# Editing a minibinder against a bacterial cytochrome c

The target was bacterial cytochrome c (mono- and diheme variants).

Target sequence: MSRRCLIVLAGVLATSASTAQVPSPLDPATVEAGRAIYGENCVACHGERGQGAENWRQPDENGNLPPPPHDASGHAWRHPDAVLYHMVLDGWRDPFNKMEDLTMPPFEGVLEPREIRAVLIYVKTLWTPEQRAAQAEESRDRPFPDEAHTPVGHGRP

Starting binder: MTVEEIVLELAKENEKWLNKAKELIKESKNDKEFLKKLLEFLKEELKDYQSKGKRPEDVFLDGIYRYFPDSYEKFYKIVKEIEKE

All structures and binding outcomes here were computed, not measured.

## Round 1

The edit was W to K at position 17, in binder helix 2, where tryptophan had rested on target F96. The variant was predicted to bind more loosely than the starting design, which remained the incumbent. K17 only grazed target P95 and the binder shifted, suggesting that lysine could not replace a broad ring on this nonpolar patch.

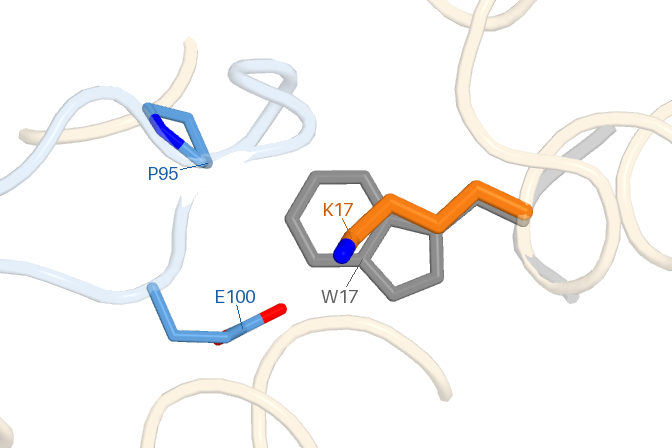
W to K at position 17 near target P95 and E100, with the old binder overlaid on the new pose (old side chain gray, new orange, target residues blue). Only one of the repeated predictions is pictured each time, with dashes for its possible hydrogen bonds; the text goes by what most predictions agree on, which may be fewer bonds.

## Round 2

Y to M at position 65 replaced a helix 4 ring lying against target W56, G74 and H75. It produced essentially no net change in predicted binding and was not kept. M65 touched target H75 and R78 while its backbone hydrogen-bonded to R57, so new contacts may have offset the lost ones.

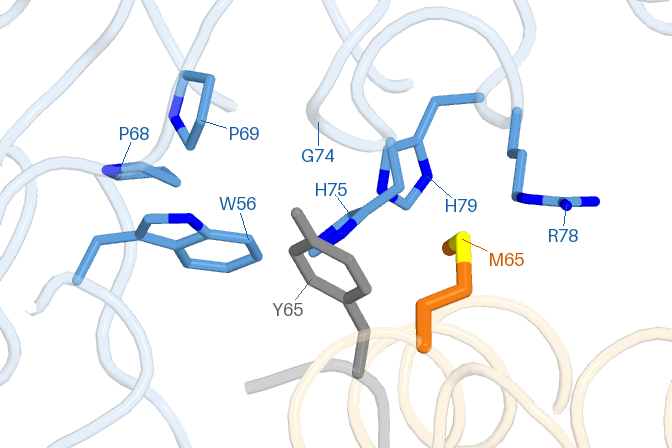
Y to M at position 65, with target W56, G74, H75 and R78.

## Round 3

E to R at position 73 reversed a helix 5 charge that had formed a salt bridge with target R78. The variant's modelled grip was far looser than before, and E73 stayed. The binder could not be placed reliably, so repulsion between the two arginines was plausible but unconfirmed.

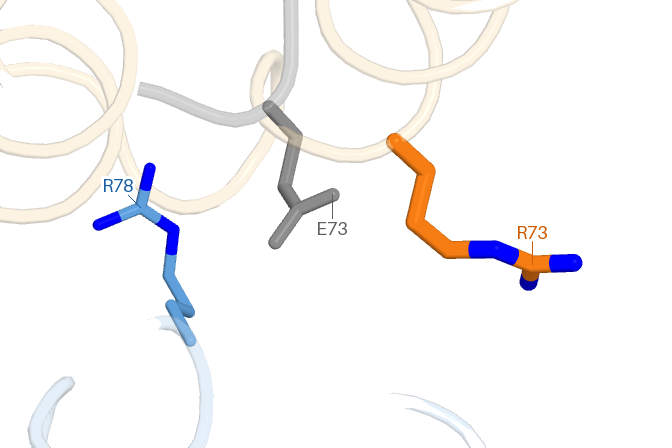
E to R at position 73, with target R78.

## Round 4

Y to R at position 67 changed a helix 4 residue that had touched target L65 and N97. Predicted binding moved upward, and this variant became the incumbent. R67 still met target L65, reached F96, hydrogen-bonded to N97 and formed a salt bridge with D94. A positive hydrogen-bond donor probably suited this acid-bearing loop better than tyrosine.

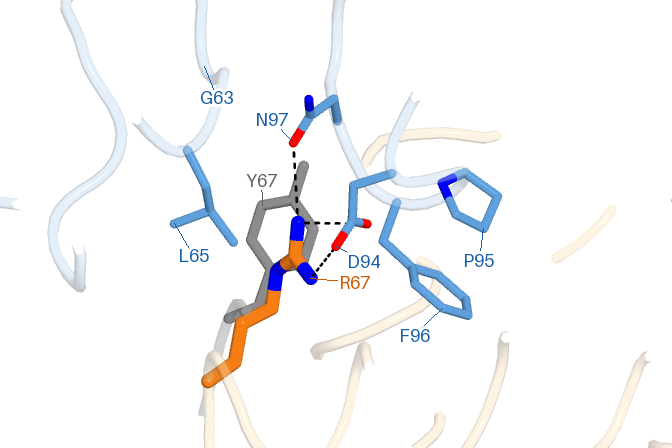
Y to R at position 67, with target L65, D94, F96 and N97.

## Round 5

Y to F at position 72 removed the hydroxyl from a helix 5 ring resting on target R78. The edit was roughly binding-neutral in the model and was not adopted. F72 met the same arginine, suggesting that the ring sufficed for this contact.

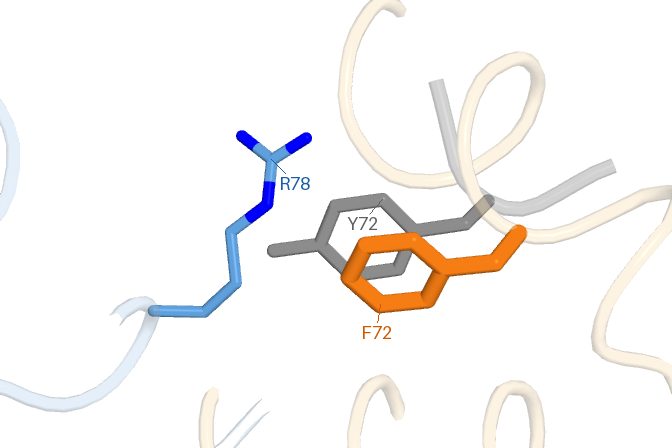
Y to F at position 72, with target R78.

## Round 6

R to K at position 67 replaced the arginine that touched target L65 and F96 and bonded to D94 and N97. The variant was predicted to bind far more loosely, so R67 stayed. K67 merely brushed target L65 and F96 and made neither polar link. Charge alone seemed insufficient without arginine's longer reach and flat, hydrogen-bonding guanidinium group.

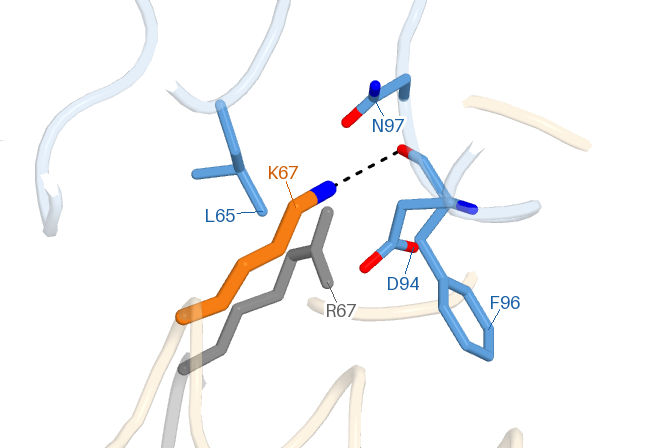
R to K at position 67, with target L65, D94, F96 and N97.

## Round 7

K to V at position 52 shortened a helix 3 residue that had contacted target H86 and D90, its backbone hydrogen-bonded to H86. Introduced into the incumbent, the edit produced a predicted gain in binding and was carried forward. V52 settled against target W92, whose ring probably favored a compact nonpolar neighbor. The adjoining binder loop may also have contributed, gaining hydrogen bonds from the G53 backbone to target R142 and from K54 to target H79.

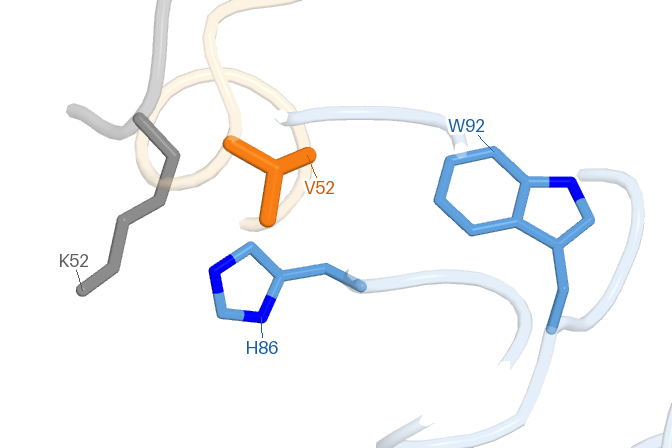
K to V at position 52 near target H86 and W92, with the old binder overlaid on the new pose.

## Round 8

L to F at position 10 enlarged a helix 1 side chain that leaned on target F96. The computed grip was much looser than the incumbent's, and the edit was dropped. F10 still met target F96, while binder E13 lost touch with target K98. These small differences did not explain so large a loss.

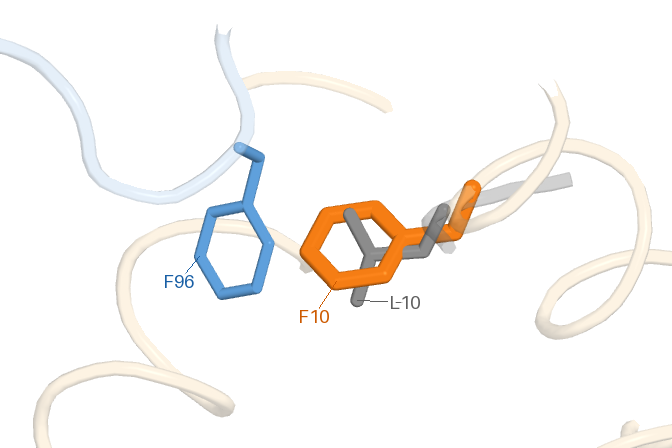
L to F at position 10, with target F96.

## Round 9

L to W at position 46 added bulk to helix 3, where leucine had touched target P95. Per the model, binding moved downward, so L46 stayed. W46 reached both target P95 and F96, but binder W17 lost target P95 and binder V52 lost target W92. The large ring may have displaced useful neighbors.

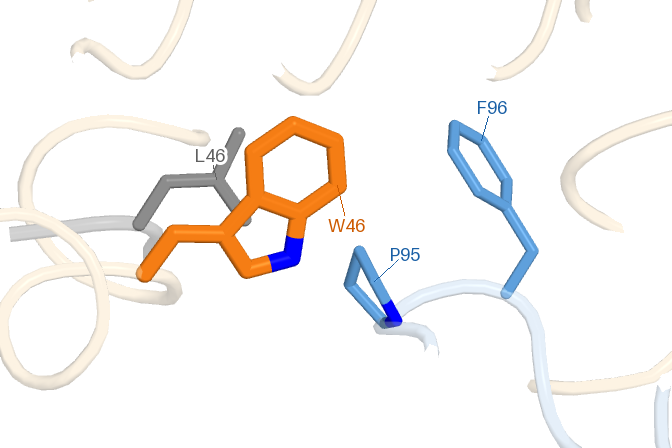
L to W at position 46, with target P95 and F96.

## Round 10

L to K at position 61 put a charge on helix 4, where leucine had only skimmed target R78. The edit helped predicted binding and joined the incumbent. K61 had no consistent target partner. Elsewhere, binder N14 and W17 gained hydrogen bonds to the target backbone at N97 and P95, respectively, while binder Y49 lost one at target R93. The benefit was probably indirect, perhaps through a different seating of the binder.

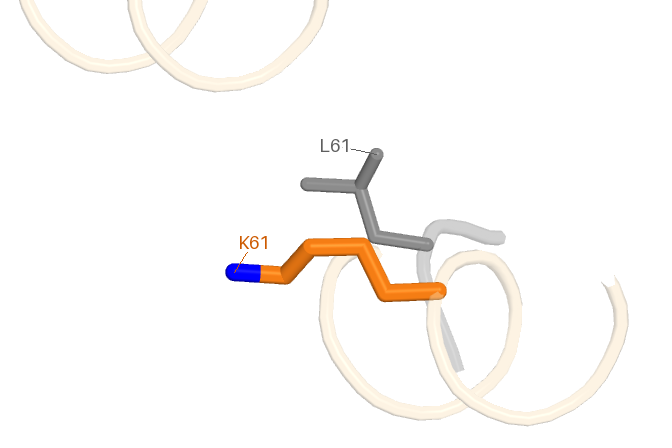
L to K at position 61, with no target residue near enough to draw.

## Round 11

V to I at position 59 added one carbon to a helix 4 residue nestled against target W92 and P95. The variant was predicted to bind more loosely and was set aside. I59 kept both partners, but binder K54 lost target V83, hinting that there was little room to spare.

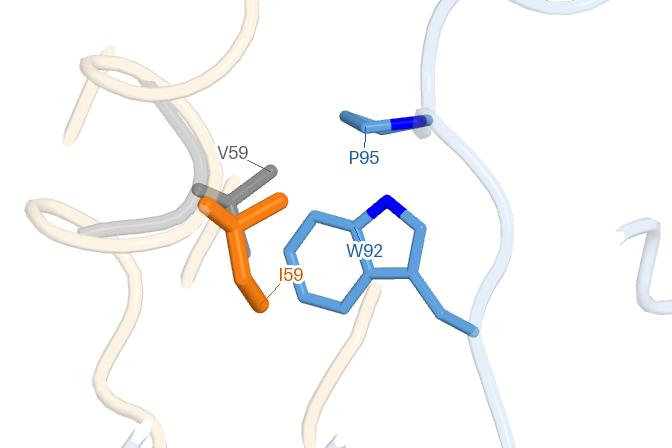
V to I at position 59 near target W92 and P95, with the old binder overlaid on the new pose.

## Round 12

R to L at position 67 removed an arginine that by now touched target P59 and hydrogen-bonded to the backbone of R57. It produced a large loss in modelled binding and was discarded. L67 contacted only target Q58. Leucine's side chain cannot donate hydrogen bonds, and taken with tyrosine and lysine, the result suggested a preference for guanidinium even as its partners changed.

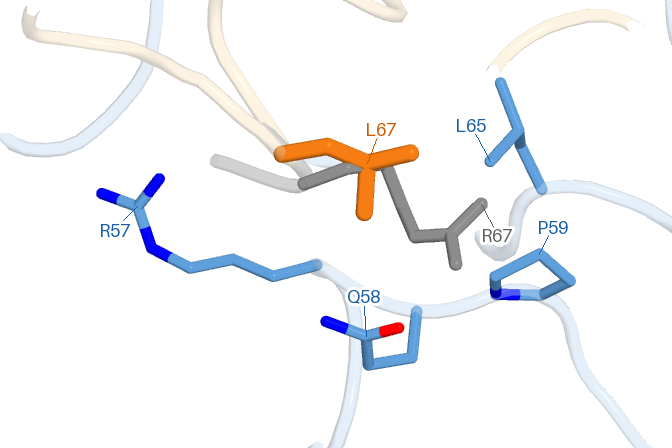
R to L at position 67, with target R57, Q58, P59 and L65.

## Round 13

E to R at position 13 reversed the charge of a binder loop residue lying against target P59 and G63. The predicted grip was far looser than before, so E13 stayed. R13 nevertheless formed a salt bridge with target D94 and hydrogen bonds to N97 and the F96 backbone. Meanwhile, binder V52 lost target M87 and W92, which may have cost more than the new bonds supplied.

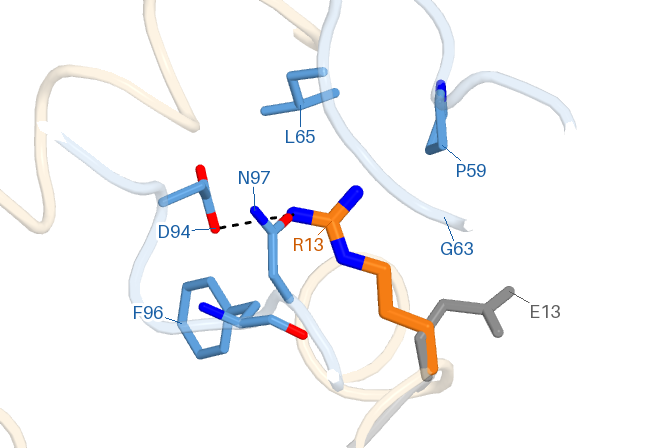
E to R at position 13 near target P59, D94, F96 and N97, with the old binder overlaid on the new pose.

## Round 14

R to W at position 55 removed a positive charge from a binder loop close to the likewise positive target R142. Computed binding moved downward relative to the incumbent, which was retained. W55 spread across target A82, V83, H86 and R142, but binder K54 lost target H79, V83 and M87. Unseating that lysine probably outweighed any relief of repulsion.

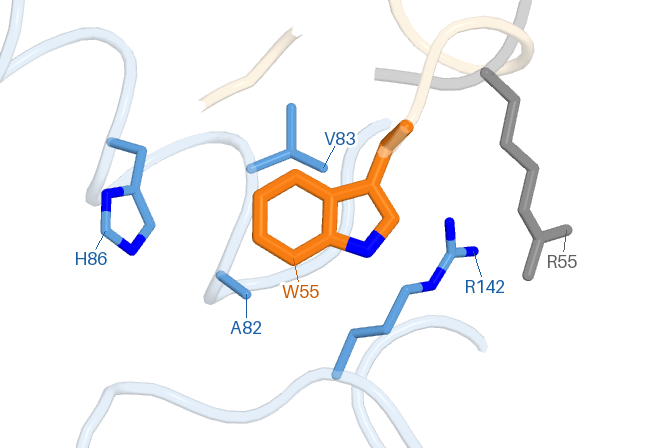
R to W at position 55, with target A82, V83, H86 and R142.

## Round 15

D to T at position 62 replaced a helix 4 acid that touched target H75 and hydrogen-bonded to H79. The edit greatly hindered predicted binding and was not kept. T62 still met target H75 but lacked the bond to H79, and binder V59 lost target W92. These histidines appeared to favor a carboxylate over a neutral, branched side chain.

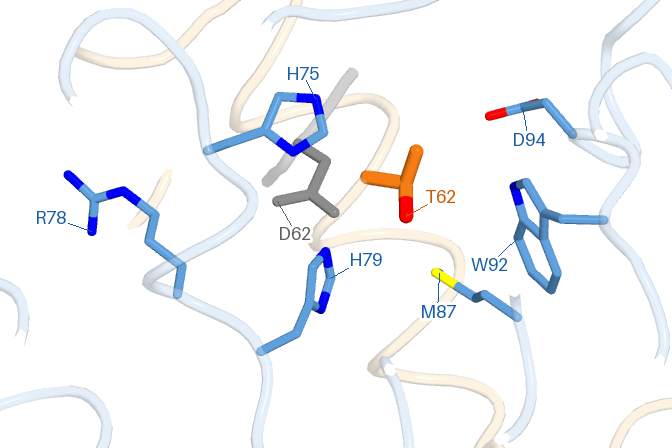
D to T at position 62, with target H75, H79 and W92.

## The final design and what the target favored

The best design carried Y to R at position 67, K to V at position 52 and L to K at position 61. It was predicted to bind far better than the start, with a confidently modelled interface.

Final binder: MTVEEIVLELAKENEKWLNKAKELIKESKNDKEFLKKLLEFLKEELKDYQSVGKRPEDVFKDGIYRRFPDSYEKFYKIVKEIEKE

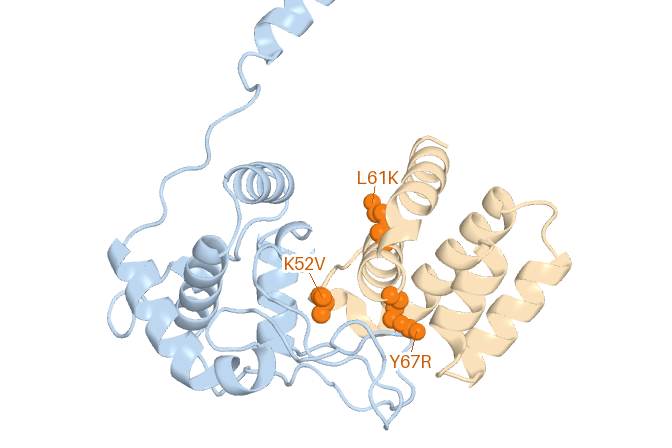
The final complex, with the target pale blue, the binder pale orange and side chains that differ from the start as orange spheres.

The predictions favored closely fitted nonpolar side chains around target W92, P95 and F96: tryptophan at binder position 17, leucine at 10 and valines at 52 and 59. Among polar binder residues, they favored D62 facing target H79 and R67 within hydrogen-bonding reach of the target's loops. Binder K54 was never edited, but lost contacts in several variants with weaker predicted binding. Lysine was preferred to leucine at binder position 61 despite lacking a steady partner, while positions 65 and 72 tolerated methionine and phenylalanine, respectively.

The predictions argued against extra bulk at binder positions 10, 46, 55 and 59, and against replacing the acids at 13 and 73 with arginine. A side chain's new contacts were best weighed against those its neighbors gave up.